# Fitting a minibinder to ABC transporter arginine-binding protein 1

This site on ABC transporter arginine-binding protein 1 posed a mixed chemical problem. A binder had to cover nonpolar side chains, accommodate the charges around them, and offer hydrogen bonds to the backbone of a strand.

Target sequence: MIVAGMTPTPEREKRISFSQPVTAFGPGLVVRDDNKKVYRSQQDLKGDIVGTMTGTDYTQALIKSGIPKEVKVYDSPADMMHDLSLGRIAAGMNDYPVMKYHEKSGAYKGMHVVDGYKPEHIAPMAFGVKKGNDKLLADINTALTAMKADGTLQKIKAKWGMP

Starting binder, 89 residues: MTLKEILEFFIDFIFQNPEIIIKIPDDEKSKKEREIIVLALAKNKDKEPFSKEDLKKIFEKELPKDLLKKVKVFEYDDEFDKNPDPFKN

Predicted structure:
Amino acid sequence: MIVAGMTPTPEREKRISFSQPVTAFGPGLVVRDDNKKVYRSQQDLKGDIVGTMTGTDYTQALIKSGIPKEVKVYDSPADMMHDLSLGRIAAGMNDYPVMKYHEKSGAYKGMHVVDGYKPEHIAPMAFGVKKGNDKLLADINTALTAMKADGTLQKIKAKWGMP
Amino acid sequence: MTLKEILEFFIDFIFQNPEIIIKIPDDEKSKKEREIIVLALAKNKDKEPFSKEDLKKIFEKELPKDLLKKVKVFEYDDEFDKNPDPFKN
């Protein structure tokens, strides 16, 4: 049995052996189209009221940084996006793949995902197998190496705007 | 389908639907009729956008029919991260 689309964590690694990463991502930013500020790194959030999601390590890191004027923590992405649309926050921070999905589906009217933002931390996404299933793990890694070598993985990444 | 082709399909599918965790069958053991288990990462009272019904609709459109019969949908919640065992049937 193969589990797909997971980020390795110490707790998950107790029962799951993870493949080499398929991609690695961190938080991204969504802003209103009228926000012309350039966001290349976390430092560019200085002086802004920034929305972010509960239960993420980058939320705690952002709060600890002291860089934003204020950090507003949301339980619901929809509530964060609503406040962004009303101008209550300057930027919303969430998992980059999730925001790109909603942007591509047309859910973000008058807002867009920031291109070129480099998060302080990134996390891998990988396939998982039951811990101890070394043969299946090796077969997965061989397949992923082949996809990297033949350009297949890069093509799929480009199709969906994944890093 | 080869393992590589199965992984390519699910990479493409996950990038289209990044909040989904998918279990795929072990091809060496496909004769054992193992079920595919899919975890809905975003389904709880505080998170969007995927309900079980939304995931079923996505799977009916996107998955090959032979894989669709082997897919199960589970709600992901905070209890999964406290004691995760995606391989326990």

All structures and effects described here came from computation, and none was measured.

At the start, the binder's first helix lay across the nonpolar surface, and its first strand paired with a target strand. Each trial made swaps in the best design so far, called the parent. Residues belong to the binder unless assigned to the target.

## Trial 1

The Glu8→Ala, Lys47→Met, Phe80→Leu variant was predicted to bind about as well as the parent, which was kept. The short Ala8 still touched target Met147 but no longer reached target Thr152. Leu80 lost target Met6, while Met47 found target His102. These changes may have offset one another, or each may have mattered little.

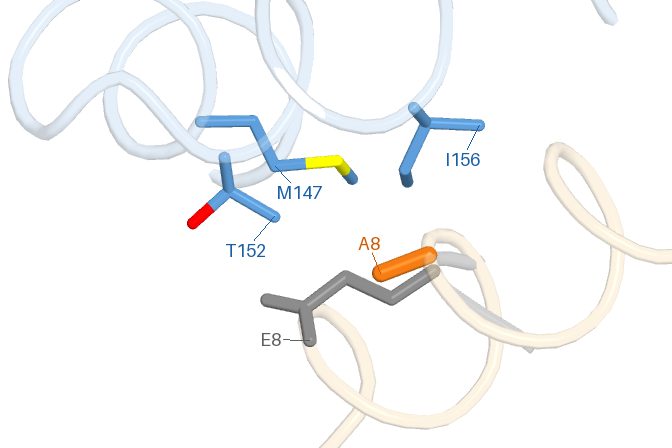
Glu8→Ala beside target Met147, Thr152 and Ile156, with the old side chain gray, the new one orange and target residues blue. These views use one predicted model apiece and draw its polar contacts as dashes; only those that persist from model to model count as bonds in the text.

## Trial 2

After Glu8→Leu, Phe15→Ile and Phe87→Leu, modelled binding was on par with the parent's, and the swaps were dropped. Phe15 had nestled among target residues including Val22, Met125, Ile156 and Trp160, of which Ile15 retained only Trp160. Leu87 lost its predecessor's contacts. In the shifted pose, Leu8 added target Ile156 and Pro49 met target Tyr101, perhaps compensating for the missing rings.

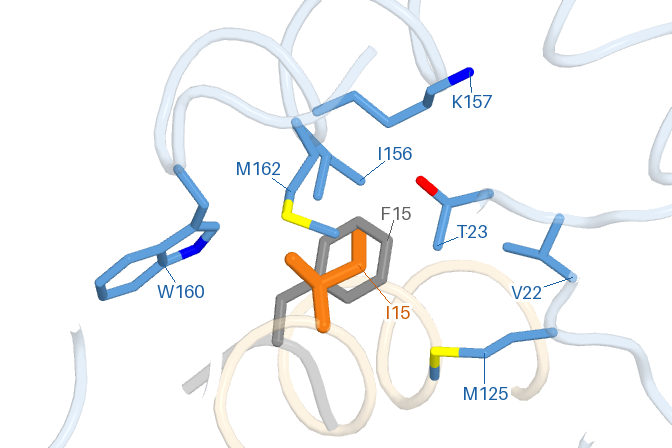
Phe15→Ile among target residues including Val22, Met125, Ile156 and Trp160.

## Trial 3

Lys4→Arg gave an equivalent predicted binder, so the parent stayed. Arginine preserved the salt bridge to target Asp150 and the contact with target Met147. It exchanged packing against target Ala143 and Ala146 for a hydrogen bond to target Thr152, apparently an even trade.

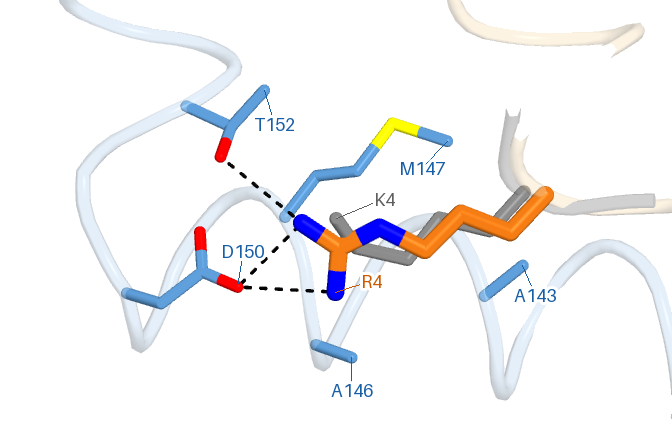
Lys4→Arg beside target Ala143, Ala146, Met147, Asp150 and Thr152.

## Trial 4

With Lys4→Asn, Asp12→Trp and Ile22→Met, the computed interaction was undermined, and the variant was discarded. It could not be placed reliably on the target, leaving its contacts unknown. Lys4 and Asp12 had formed salt bridges with target Asp150 and Lys159, which neutral replacements could not preserve. That loss was a plausible cause, though no swap was isolated.

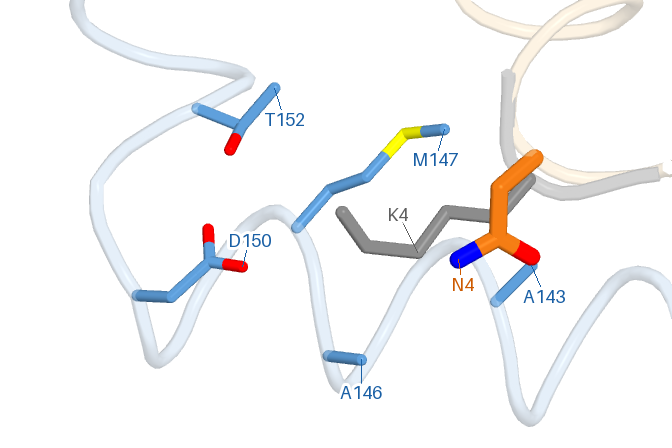
Lys4→Asn with target Ala143, Ala146, Met147, Asp150 and Thr152.

## Trial 5

The Lys4→Arg, Glu19→Ile, Lys23→Val variant was expected to bind more avidly, and it became the parent. Arg4 behaved as before. Ile19 put a nonpolar side chain against target Val98, and Val23 lay against target Met1 and Ile2 instead of Met1 and Val3. The binder shifted, bringing Leu3 to target Leu136 and Phe10 to target Val3. Since Arg4 alone had made no difference, removing charges from nonpolar contacts may have supplied the gain.

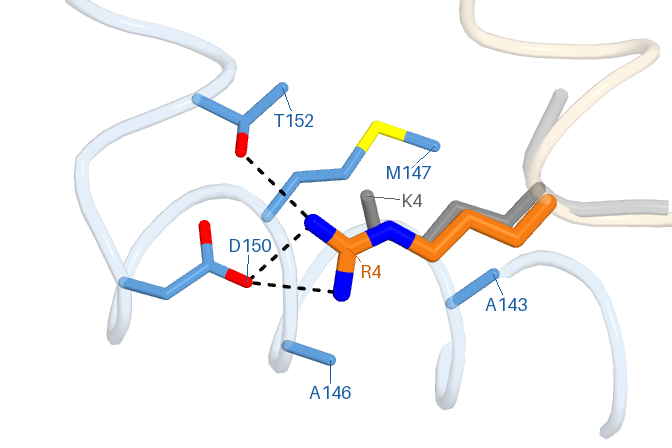
Lys4→Arg near target residues including Met147, Asp150 and Thr152.

## Trial 6

Predicted binding after Leu7→Phe, Ile21→Phe and Asp81→Tyr was worse than that of the parent, which was retained. Phe7 kept target Phe127 and Ile140 but lost target Met147 as the binder moved. Phe21 still touched target Met6, and Tyr81 replaced a salt bridge to target Arg12 with a backbone hydrogen bond. Either added bulk or the lost charge pair could have been responsible.

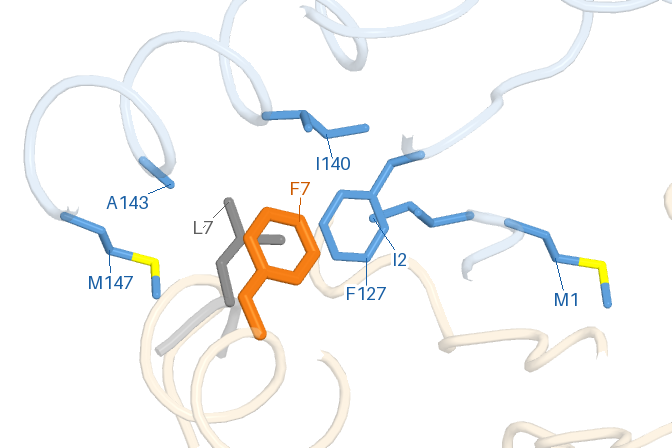
Leu7→Phe among target residues including Phe127, Ile140 and Met147.

## Trial 7

Leu3→Ser, Pro18→Arg and Ile24→Phe made a poorer binder in the model and were rejected. Leu3 had covered target Met1, Leu136, Asp139 and Ile140, whereas the small, polar serine only grazed Asp139. Arg18 gave up target Pro97 but bonded to the backbone of target Trp160, and Phe24 preserved the contacts with target Met1. Lost nonpolar packing seemed the likeliest explanation.

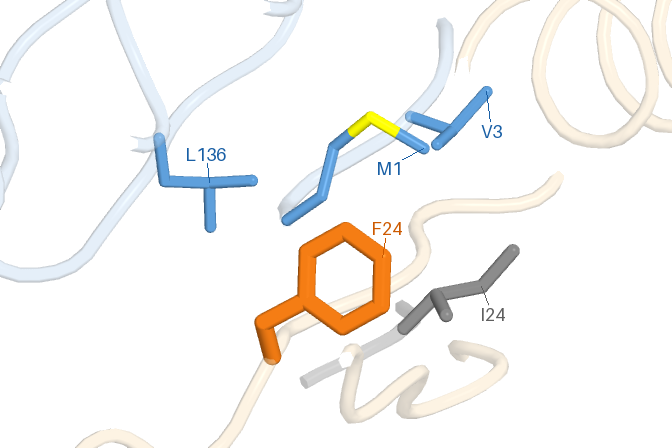
Ile24→Phe beside target Met1, Val3 and Leu136.

## Trial 8

Ile14→Trp, Pro25→Met and Pro84→Asp left the predicted strength of the interaction undisturbed and were not adopted. In an altered pose, Trp14 met target Gly5 and Met125 instead of Val3 and Ala4. Met25 settled against target Met1, while position 84 lost its backbone hydrogen bond to target Arg15. The large ring was apparently accommodated, with no net benefit from the set.

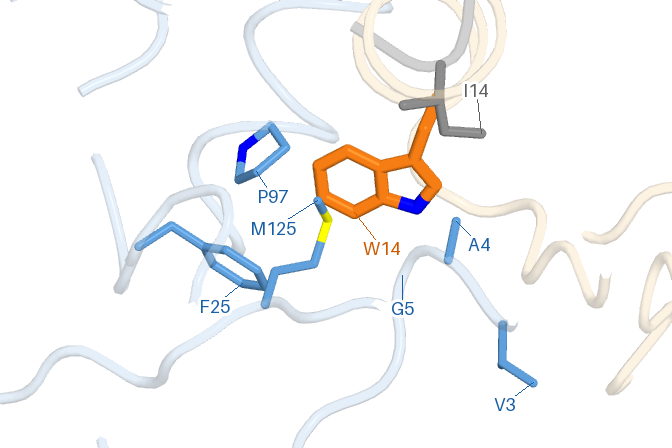
Ile14→Trp among target residues including Val3, Ala4, Gly5 and Met125.

## Trial 9

The Leu7→Tyr, Asp12→Asn, Lys47→Ile variant was predicted to bind far less avidly and was set aside. No trustworthy pose emerged. Lys47 had only brushed the target, so suspicion fell on the other swaps. Tyrosine brought bulk and a hydroxyl to a position with nonpolar neighbors, and asparagine lacked the charge that had paired with target Lys159.

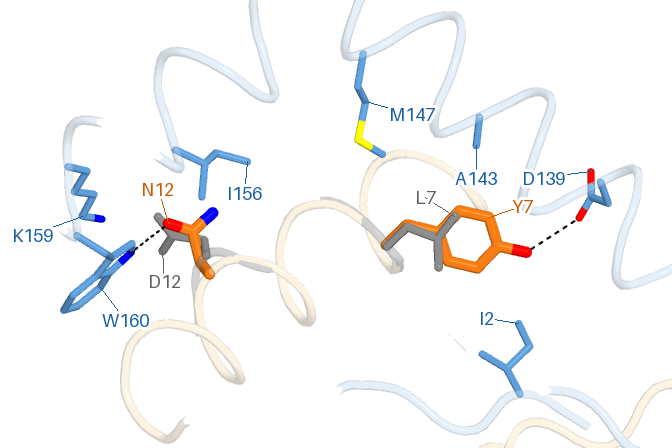
Leu7→Tyr and Asp12→Asn with target residues including Met147, Lys159 and Trp160.

## Trial 10

After Glu8→Leu, Ile24→Arg and Pro49→Ile, computed binding was worse, so the parent stood. Leu8 touched the same partners as glutamate, and position 49 remained out of steady contact. Arg24, however, lost both the packing and the backbone pairing with target Met1, and the pose changed. A long, charged side chain probably suited this strand poorly.

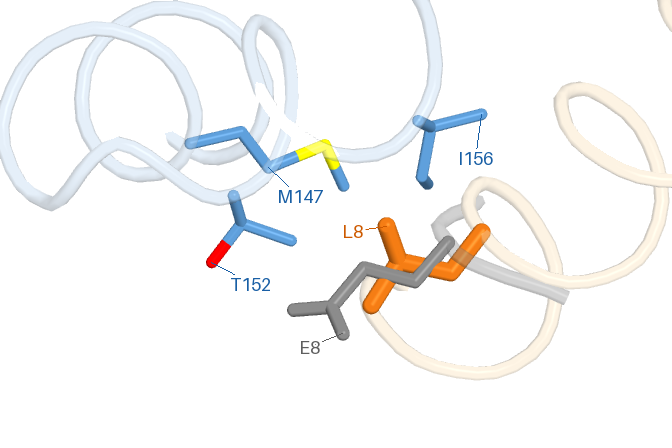
Glu8→Leu beside target Met147, Thr152 and Ile156.

## Trial 11

Asp77→Ala made a far better predicted binder, which became the parent. Aspartate had no lasting target contact, and alanine merely brushed target Arg12. Elsewhere, Phe10 gained target Met1 and Phe127, and Ile14 gained target Met125, although Leu7 and Asp12 each lost a contact. The benefit may therefore have been indirect, through the seating of the first helix.

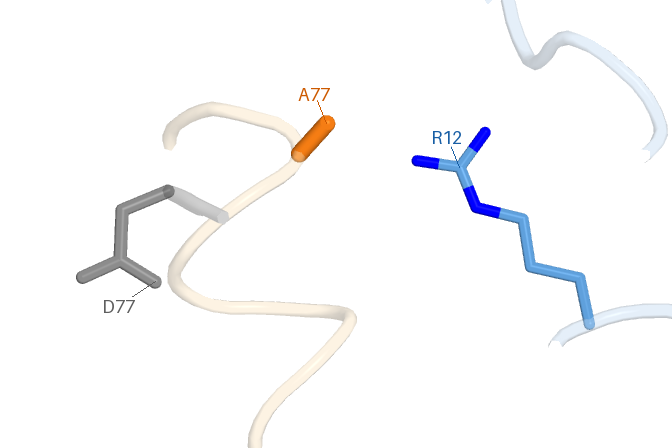
Asp77→Ala near target Arg12, with the old binder laid onto the new pose.

## Trial 12

With Phe50→Lys, modelled affinity was essentially unchanged, and the parent was kept. A glancing contact with target Tyr101 became a backbone hydrogen bond. Meanwhile Pro49 left that tyrosine and Ile14 left target Met125, possibly cancelling any gain.

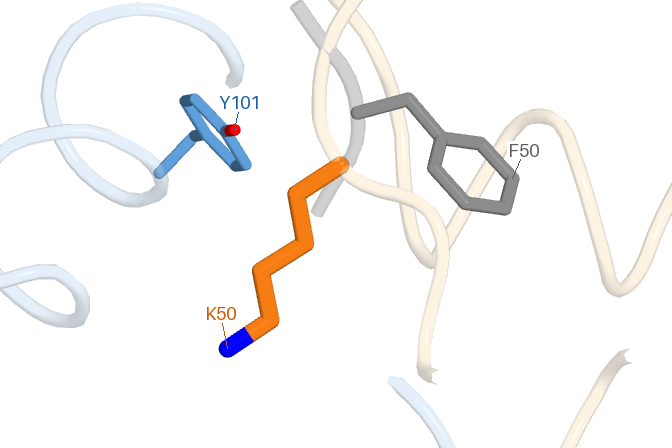
Phe50→Lys beside target Tyr101.

## Trial 13

The Asp66→Glu variant was expected to bind about as well as the parent and did not replace it. The swap conserved the charge, and neither side chain engaged the target.

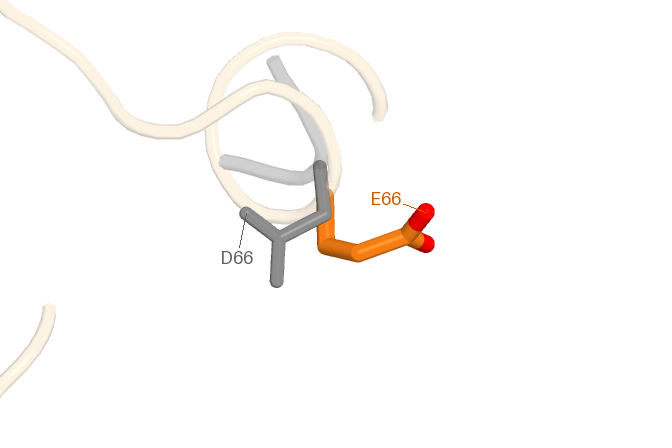
Asp66→Glu, with no target residue close enough to draw.

## Trial 14

Predicted binding after Ile36→Lys, Glu48→Ser and Lys88→Asp matched the parent's, and none was carried forward. All three positions lacked steady target contacts before and after. Lys45 approached the like charge of target Lys159 without evident net cost.

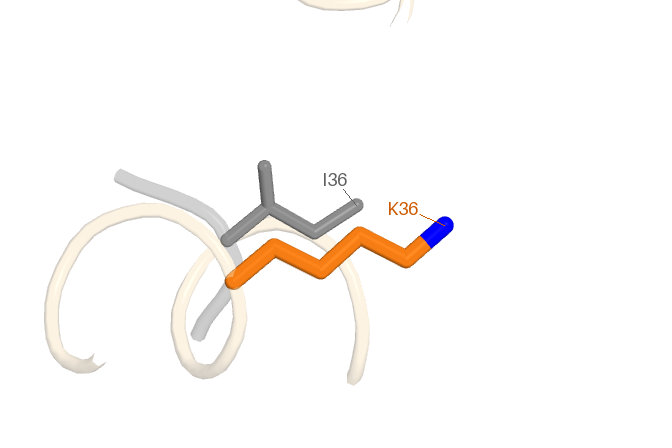
Ile36→Lys, with no target residue near enough to show.

## Trial 15

Phe9→Lys, Ile20→Asn and Phe50→Lys made a far poorer binder in the model and were discarded. None of the old residues had more than grazed the target, yet the binder moved and Phe10 lost target Met1, Val3 and Phe127. Lys50 alone had been tolerated, so the polar replacements at 9 and 20 may have disturbed packing within the binder.

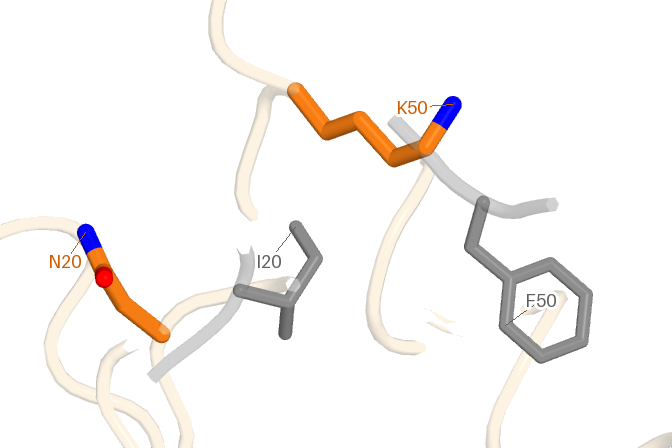
Ile20→Asn and Phe50→Lys, with no target residue within drawing range.

## Trial 16

Glu48→Ser severely undermined the computed interaction and was rejected. Neither residue held a target contact, although Phe10 and Ile14 both lost target Phe127, and Asp26 lost its hydrogen bond to target Met1. Local contacts did not explain the drop, or why the same swap had been tolerated in trial 14.

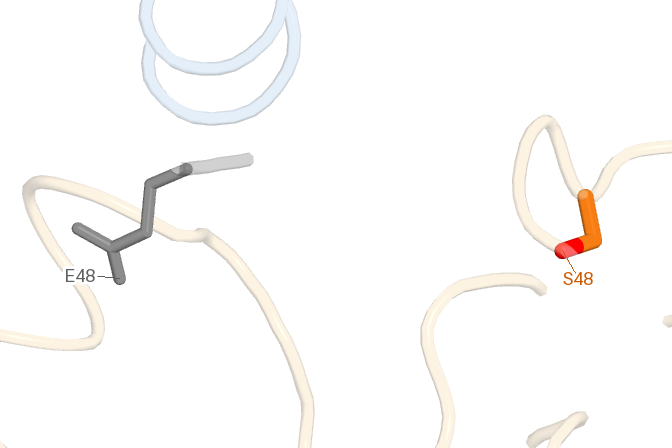
Glu48→Ser, with the old binder laid onto the new pose and no target residue close enough to draw.

## Trial 17

The Arg4→Lys, Ile19→Glu, Asp26→Glu variant was predicted to bind far less avidly, so the parent remained. Lys4 kept the salt bridge but lost the hydrogen bond to target Thr152. Ile19 had rested on target Val98 and Tyr101, whereas glutamate scarcely reached Val98. The longer Glu26 kept some bonding to target Met1 and Asn133 but lost target Lys130 and Leu136. Given trial 3, the swaps at 19 and 26 were the likelier causes.

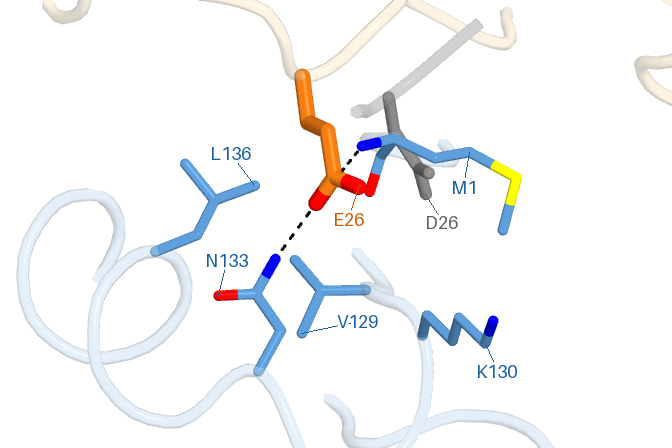
Asp26→Glu among target Met1, Val129, Lys130, Asn133 and Leu136.

## Trial 18

After Phe74→Tyr, modelled binding was far worse than the parent's, and the swap was dropped. Neither ring made steady contact with the target, so the interface offered no explanation. The added hydroxyl may have upset the binder's own fold.

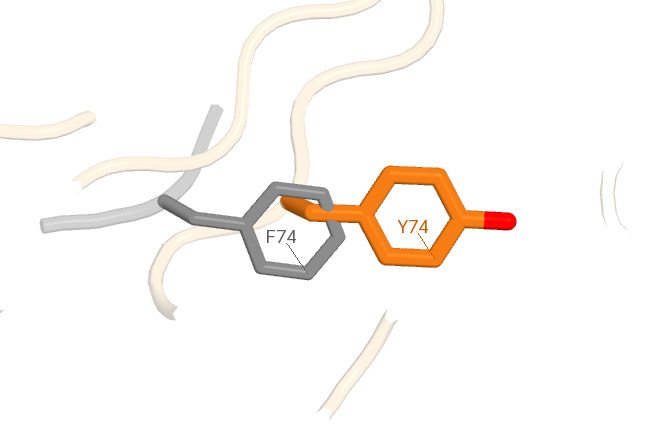
Phe74→Tyr, with no target residue close enough to show.

## The resulting design

The best design came from trial 11 and carried Lys4→Arg, Glu19→Ile, Lys23→Val and Asp77→Ala. It was predicted to bind far better than the start, with a confidently modelled interface.

Final sequence: MTLREILEFFIDFIFQNPIIIIVIPDDEKSKKEREIIVLALAKNKDKEPFSKEDLKKIFEKELPKDLLKKVKVFEYADEFDKNPDPFKN

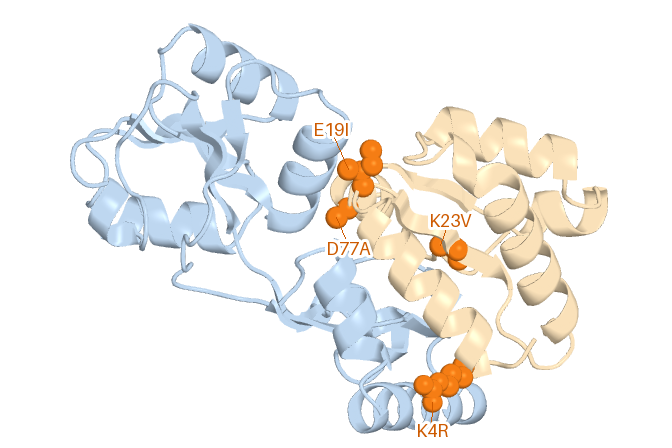
The final complex, with the target pale blue, the binder pale orange and side chains that differ from the start as orange spheres.

## What this target wants from a binder

The predictions favored a nonpolar helix face. Leu3, Leu7, Phe10, Ile11 and Ile14 covered the surface around target Phe127, Ile140 and Met147, while Phe15 lay against target Ile156 and Trp160. Complementary charges flanked this face: arginine or lysine at 4 for target Asp150, and aspartate at 12 for target Lys159.

Beyond the helix, the favored design placed nonpolar Ile19 on target Val98 and Tyr101, and paired the backbones of Ile22 and Ile24 with target Val3 and Met1. The short Asp26 hydrogen-bonded to target Met1, Lys130 and Asn133. Phe80 and Phe87 covered target Ile2 and Ile16, Asp81 paired with target Arg12, and alanine was much preferred to aspartate at 77.

The predictions argued against a small polar residue at 3, aromatic rings at 7, loss of charge at 12, and charge at 19 or 24, although all these warnings came from combined swaps. They also disfavored Ser48 and Tyr74 as single swaps, so a position outside the interface could not be assumed free to change.